Designing a nanobody against the phosphocarrier protein HPr

The target was the phosphocarrier protein HPr from Bacillota: MTQRTVTIKTSLDARQAAYFVQTASKFNSEIQVSVEDKKINAKSIMGTIALNMKEGQTATIFADGADEALAVEELAAVLC

The starting nanobody, numbered sequentially along its chain, was: EVQLVESGGGLVQAGGSLRLSCVASGIRLGDVFHAWYRQPPGNERDWVATIEGGETQYADSVKGRFTVSRDNAKNTLYLQMNSLEPEDTATYYCWDYEYQIWGQGTLVTVSS

Co-folded model of the target and the binder:
Amino acid sequence: MTQRTVTIKTSLDARQAAYFVQTASKFNSEIQVSVEDKKINAKSIMGTIALNMKEGQTATIFADGADEALAVEELAAVLC
Amino acid sequence: EVQLVESGGGLVQAGGSLRLSCVASGIRLGDVFHAWYRQPPGNERDWVATIEGGETQYADSVKGRFTVSRDNAKNTLYLQMNSLEPEDTATYYCWDYEYQIWGQGTLVTVSS
């Protein structure tokens, strides 16, 4: 398992949240995102939108799998 | 051509209620993910509520006051808004995840 914490650069609207989910879904790793003690499956559109990610918040990305390092790198890049 | 059309907005006094409708054409709503967003004047579009299958979720600011529902026979998504506050003033939009499209929006103005 690896993790990476980033500060969200721009609030995620619906289309950016969809892009985040689609990006997460490319990886075989299990992926979670945590914001303000709420932790959700990054491959779920319902969970990702419910995080309601806003500019300036801190997000932590967790990945566990063979491609975990690349997964956290690419998803961190989507948020910042 | 796939379209979402919101309606039901208008001017309402604080404490009042409105029901917004989002009629889909060119697609079937079904049980897939849909959301309501709102854009207050001069602000970014902000999440209000989601529905997928039998699950719903709400932004903290509207919990207990707003209810999202779906009528698949009418291919229509609803947002029931109760106990409206001036801070609820916004243009309300529905959003379809499958086609990633927005409706045109319907304006809700809540006066004190």

All structures and changes in binding described here were predicted by computation, and none was measured.

1. With Q57I and Y97M, the binder's engagement with the target was predicted to be severely impaired. In the parent, Gln57 of CDR2 lay against the target's Met46, and Tyr97 of CDR3 rested on the target's Ala18 and Ile45. Both replacements were hydrophobic, as was this helical surface, yet the variant could not be placed on it reliably. Exchanging a flat ring for flexible methionine may have mattered, but the two effects could not be separated.

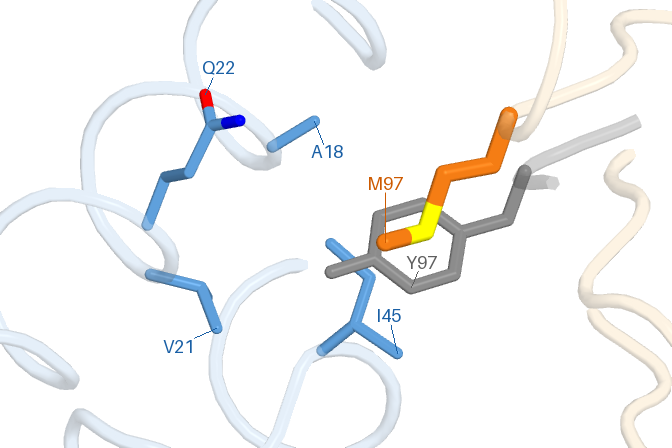
Y97M near the target's Ala18 and Ile45, with the old side chain in gray, the new one in orange and target residues in blue. Dashes in these pictures mark polar contacts in a single prediction; some don't hold up in repeat predictions, and the text doesn't count them.

2. The F33L and Y97R variant was predicted to bind far worse and was dropped. Phe33 of CDR1 had covered Ile45, Met46 and Ile49, a hydrophobic patch on one target helix, and the variant had no dependable binding position. Leucine kept position 33 nonpolar, whereas arginine brought a charge toward the target's Ala18 and Ile45, which could not neutralize it. That made arginine a suspect, though it was not tested alone.

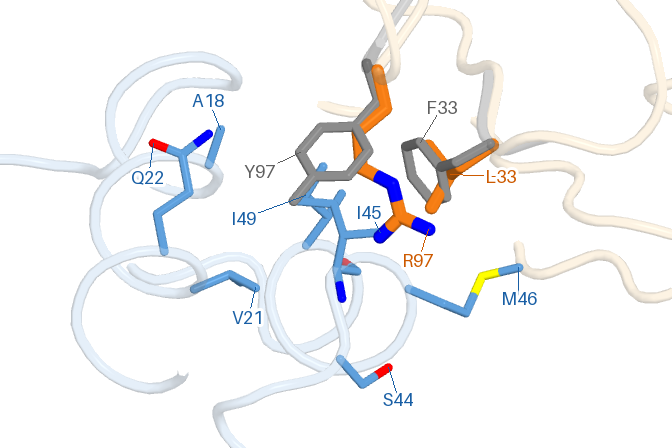
F33L and Y97R laid onto the parent's pose, near the target's Ala18, Ile45, Met46 and Ile49.

3. E52P with Y97R likely made the nanobody a much looser binder than the parent. Its Glu52, in CDR2, had only grazed the target's Met46, although proline could have distorted the loop. Again no credible complex emerged. Arginine's presence in both this variant and the last strengthened the inference that it was a poor substitute for the ring at position 97.

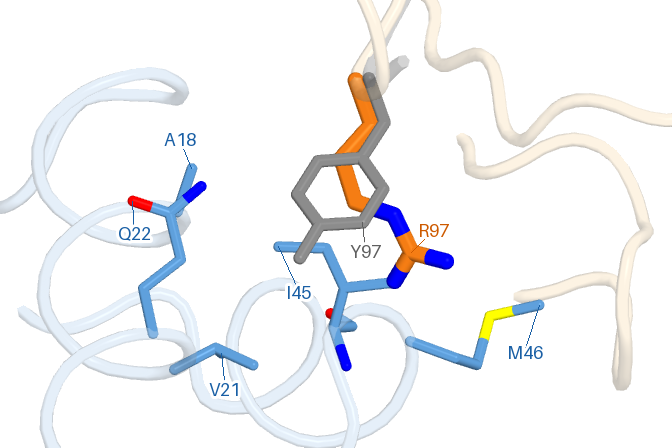
Y97R laid onto the parent's pose, near the target's Ala18, Ile45 and Met46.

4. Under F33L and Y97N, predicted affinity fell steeply, and the binder's placement became uncertain. The mutations removed both aromatic rings that had touched the target's Ile45. Asparagine, being short and polar, would offer little cover for Ala18 and Ile45, but its contribution could not yet be distinguished from that of leucine.

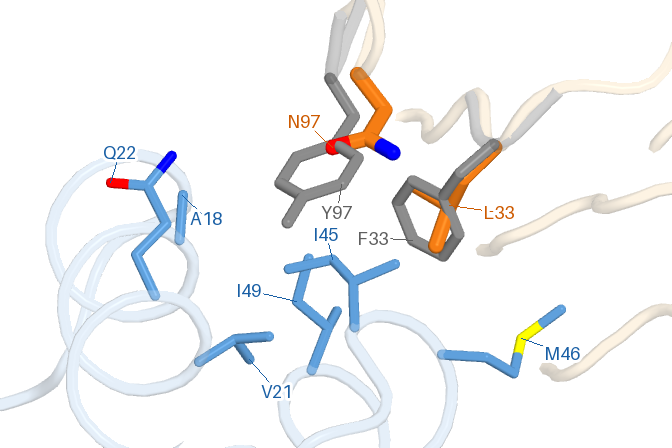
F33L and Y97N laid onto the parent's pose, near the target's Ala18, Ile45, Met46 and Ile49.

5. The predicted result of Q57L and Q100N was much poorer binding. Leu57 met the target's Met46, as glutamine had. In CDR3, Gln100 had brushed the target's Arg15, Ala18 and Gln22, while the shorter Asn100 settled against Arg15 alone. These modest differences did not explain so large a loss.

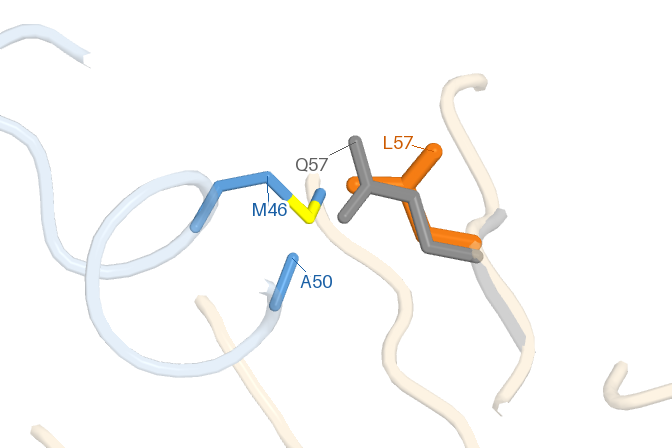
Q57L beside the target's Met46 and Ala50.

6. When I51W was introduced, the modelled complex was weaker. Ile51 in CDR2 made only glancing contact with the target's Met46, and the much larger tryptophan did no more. This position usually faces into the nanobody's own fold, so the added bulk may have disturbed CDR2 without burying more of the target.

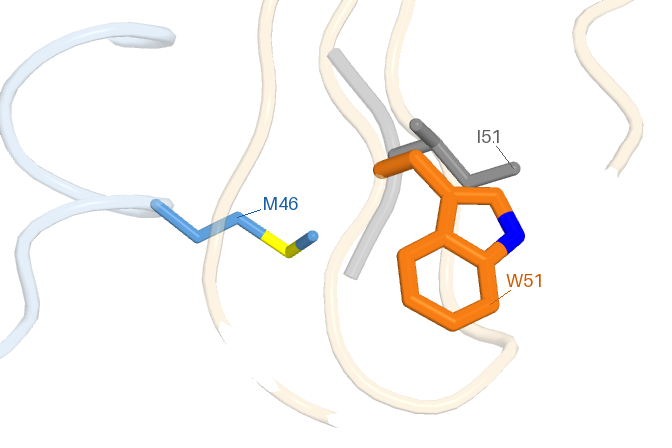
I51W near the target's Met46.

7. With Y97H, engagement with the target was predicted to be enhanced, and this variant became the parent. Histidine kept the contacts with the target's Ala18 and Ile45 using a smaller flat ring. Elsewhere, the framework residue Tyr37 gained contact with the target's Asp13 and a hydrogen bond to the backbone of Ala14, while Trp95 in CDR3 exchanged the target's Ala18 for Arg15. The smaller ring may have let the binder settle differently while still covering the same nonpolar spot.

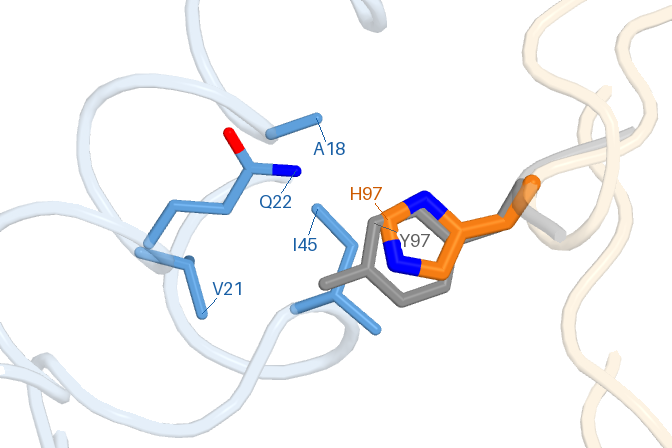
Y97H among the target's Ala18, Val21, Gln22 and Ile45.

8. The D31N and Q57L variant was predicted to bind worse and was set aside. Neither aspartate nor asparagine at CDR1 position 31 held a lasting contact with the target, and Leu57 simply took over glutamine's contact with the target's Met46. The contacts did not account for the decline. Leu57 had now appeared in two losing variants, though always with a second mutation.

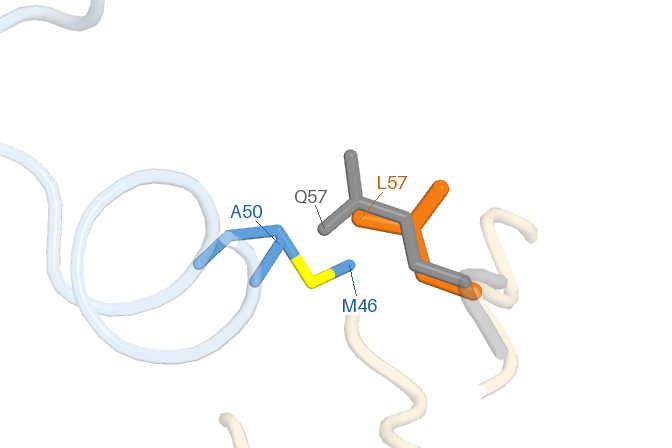
Q57L near the target's Met46 and Ala50.

9. T50S with H97Y likely made a tighter binder, and both were carried forward. Thr50 in CDR2 had only skimmed the target's Met46 and Ile49, whereas Ser50 sat against Met46. The binder's Gln57 also reached the target's Ala50. Tyr97 still covered Ala18 and Ile45, but the contacts that Tyr37 and Trp95 had gained with histidine disappeared. Because this variant differed from the starting nanobody only by T50S, its advantage over that sequence belonged to serine. Removing threonine's methyl group may have given the target's Met46 room to fit more closely.

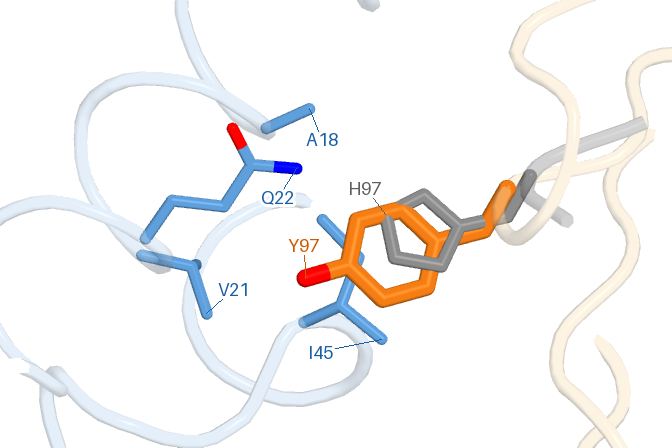
H97Y among the target's Ala18, Val21, Gln22 and Ile45.

10. Under S50N and W95F, predicted affinity moved downward. Asn50 maintained the contact with the target's Met46. Trp95 had spanned the target's Ala14, Ala18 and Ile49, linking the two helical surfaces, while the smaller Phe95 reached only Ala14 and Arg15. The binder's Gln57 also lost the target's Ala50. New hydrogen bonds from the binder's Tyr37 to the Ala14 backbone and from its Glu44 to Ser11, along with a Tyr37 contact to Asp13, did not compensate. Either reduced cover at position 95 or crowding at position 50 could have been responsible.

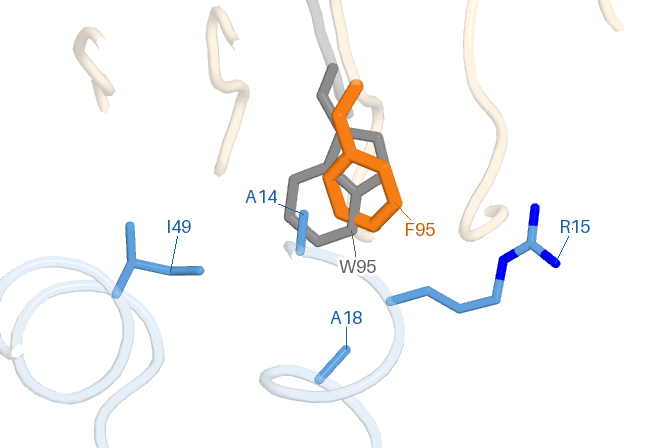
W95F near the target's Ala14, Arg15, Ala18 and Ile49.

11. Y97H left predicted binding essentially unaffected, so the parent kept Tyr97. Histidine again touched the target's Ala18 and Ile45, restored the interactions of Tyr37 with Asp13 and Ala14, and brought Trp95 against Arg15. This time, however, the binder's Gln57 gave up the target's Ala50, and the gains and loss may have balanced. A mutation that had helped alongside Thr50 thus offered no clear benefit alongside Ser50.

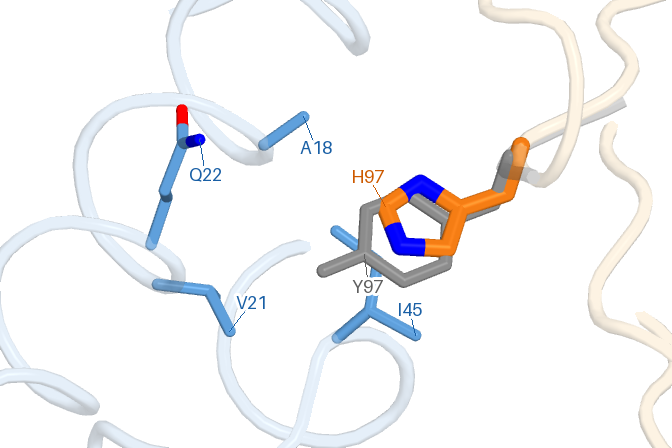
Y97H near the target's Ala18, Val21, Gln22 and Ile45.

12. When F33Y and T56N were introduced, the complex was predicted to be far weaker, and its geometry could not be established. Thr56 in CDR2 had made no persistent contact with the target, while Phe33 lay on Ile45, Met46 and Ile49. Tyrosine's hydroxyl may have been crowded there or buried without a hydrogen-bonding partner, although an indirect effect of T56N could not be excluded.

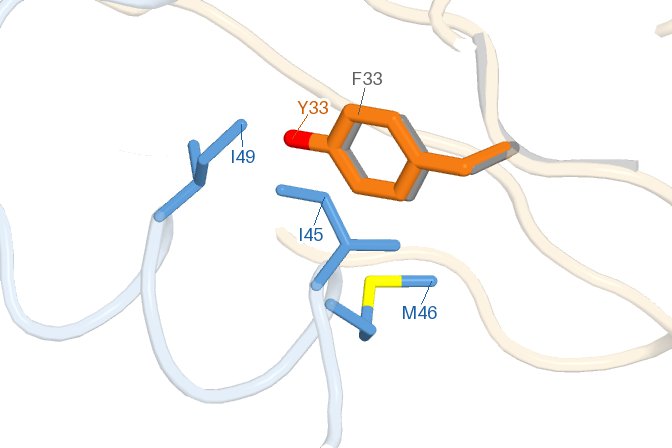
F33Y laid onto the parent's pose, near the target's Ile45, Met46 and Ile49.

13. With F33L and Y97N, now on the Ser50 parent, engagement was again predicted to be severely impaired. No trustworthy arrangement replaced the one in which Phe33 and Tyr97 covered the target's Ala18, Ile45, Met46 and Ile49. Whatever room serine provided in CDR2, it did not rescue the loss of both rings.

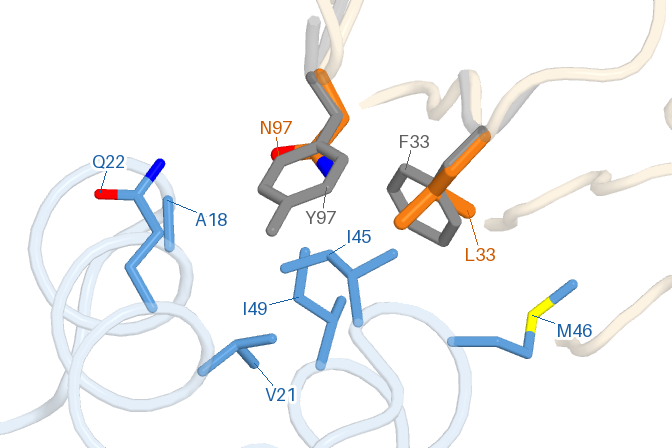
F33L and Y97N laid onto the parent's pose, beside the target's Ala18, Ile45, Met46 and Ile49.

14. The F33I variant was predicted to bind far worse and was discarded. Ile33 still touched the target's Ile45 and Met46 but no longer reached Ile49, and a new contact between the binder's Glu52 and Met46 did not make up for it. Hydrophobicity alone was evidently insufficient. Isoleucine branches next to the backbone, which may have kept it from spreading across the whole patch.

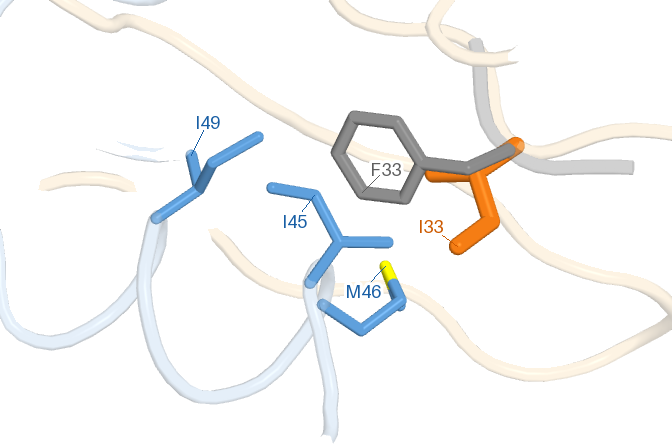
F33I beside the target's Ile45, Met46 and Ile49.

15. F33L with Y97H likely made the nanobody a tighter binder, and this variant became the parent. Leu33, which branches one carbon farther out than isoleucine, retained the target's Ile45, Met46 and Ile49, and His97 retained Ala18 and Ile45. The binder's Tyr37 regained Asp13 and its hydrogen bond to the Ala14 backbone, Glu44 formed a hydrogen bond to Ser11, and Gln57 lost Ala50. Since Y97H alone had been neutral in variant 11, the gain required leucine, at least in the presence of histidine. Variant 13 differed from this one only in having Asn97, which implicated asparagine in that earlier loss.

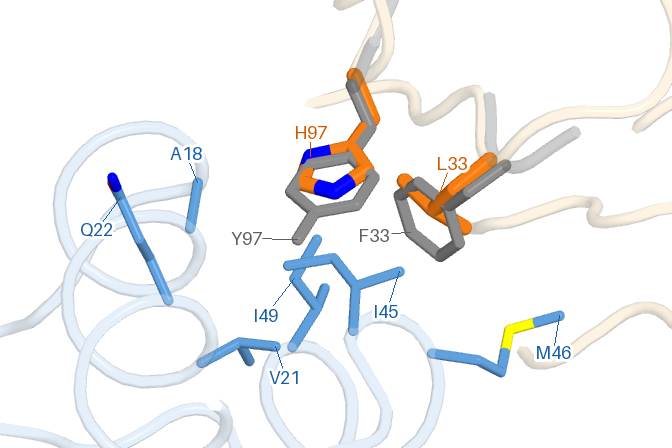
F33L and Y97H near the target's Ala18, Ile45, Met46 and Ile49.

16. Under S50T and I51L, predicted affinity dropped sharply, and the binder had no well-defined position. In the parent, Ser50 had lain against the target's Met46, with Ile51 at the fringe of that contact. The restored methyl group may have crowded Met46, but earlier designs had formed a modelled complex with Thr50. Leu51, or the combination with Leu33, may therefore have contributed.

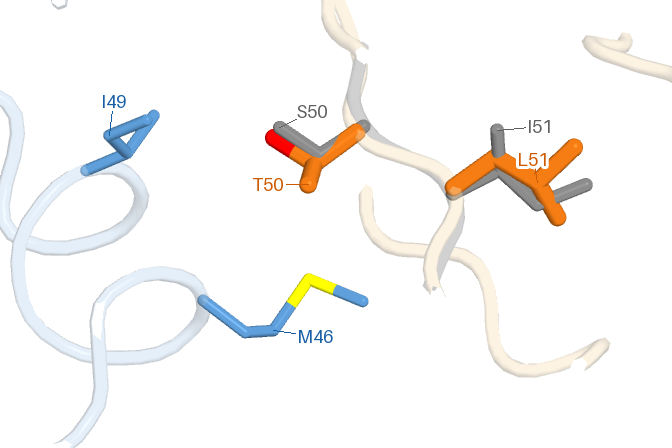
S50T and I51L laid onto the parent's pose, near the target's Met46 and Ile49.

17. The predicted result of L33F and H97I was much poorer binding, with no reliable model of the complex. Phe33 had been tolerated alongside Ser50 in variants 9 and 11, which differed from this one only at position 97, so the evidence pointed to isoleucine. Although nonpolar, its branched side chain probably could not lie across the target's Ala18 and Ile45 as a flat ring did.

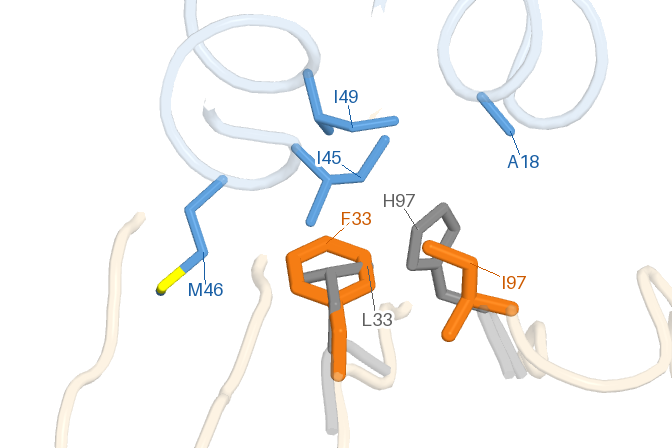
L33F and H97I near the target's Ala18, Ile45, Met46 and Ile49.

18. When L33R and Q100P were introduced, the predicted complex was far weaker and its arrangement uncertain. Arginine placed a charge where Leu33 had covered the target's Ile45, Met46 and Ile49. The backbone of Gln100 had formed a hydrogen bond to the target's Arg15, which proline could have disrupted by reshaping CDR3. Either mutation might have been enough to cause the loss.

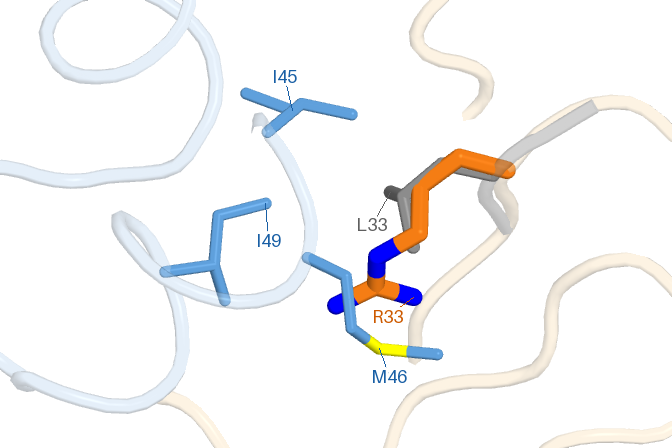
L33R laid onto the parent's pose, near the target's Ile45, Met46 and Ile49.

The best design overall was variant 15, carrying F33L, T50S and Y97H. It was predicted to bind far better than the starting nanobody, through a confidently modelled interface. Its sequence was: EVQLVESGGGLVQAGGSLRLSCVASGIRLGDVLHAWYRQPPGNERDWVASIEGGETQYADSVKGRFTVSRDNAKNTLYLQMNSLEPEDTATYYCWDHEYQIWGQGTLVTVSS

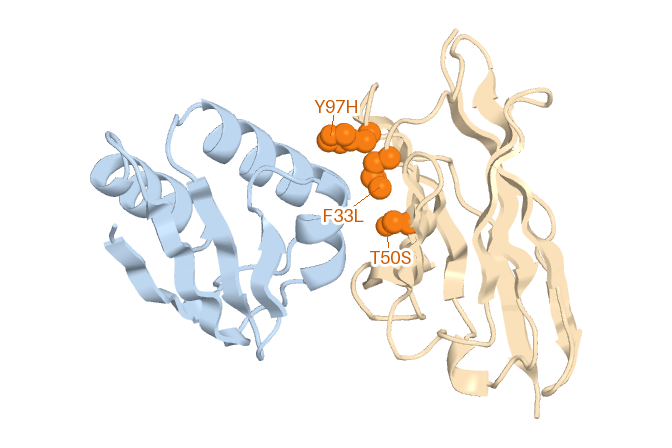
The final complex, with the target in pale blue, the binder in pale orange and the side chains that differ from the start as orange spheres.

Against HPr, the predictions favored close, uncharged cover of two helical surfaces, one bearing Ile45, Met46 and Ile49 and the other Ala14 and Ala18. Binder position 33 did best with a nonpolar side chain that spanned the first patch, either leucine alongside His97 or phenylalanine. Position 97 favored a flat ring, histidine or tyrosine, over Ala18 and Ile45, and position 50 favored a small serine beside Met46.

Around these, the best design kept Trp47 against the target's Ile49, Ala50 and Asn52, Trp95 and Trp102 against Ala14, and Glu52 and Gln57 against Met46. Polar partners lined the rim: the binder's Tyr37 bonded to the Ala14 backbone, Glu44 to Ser11, the Gln100 backbone to Arg15, and Asp46 to Asn52 and, through a salt bridge, Lys54. Several of these residues were never varied, so their importance rested on the modelled contacts alone.

The predictions argued most directly against isoleucine at binder position 33, isoleucine or asparagine at 97, and tryptophan at 51. They also discouraged arginine at 33 or 97, tyrosine at 33, methionine at 97, phenylalanine at 95, branched hydrophobic residues at 57 and proline at 52 or 100, although these were seen only in combination with other mutations.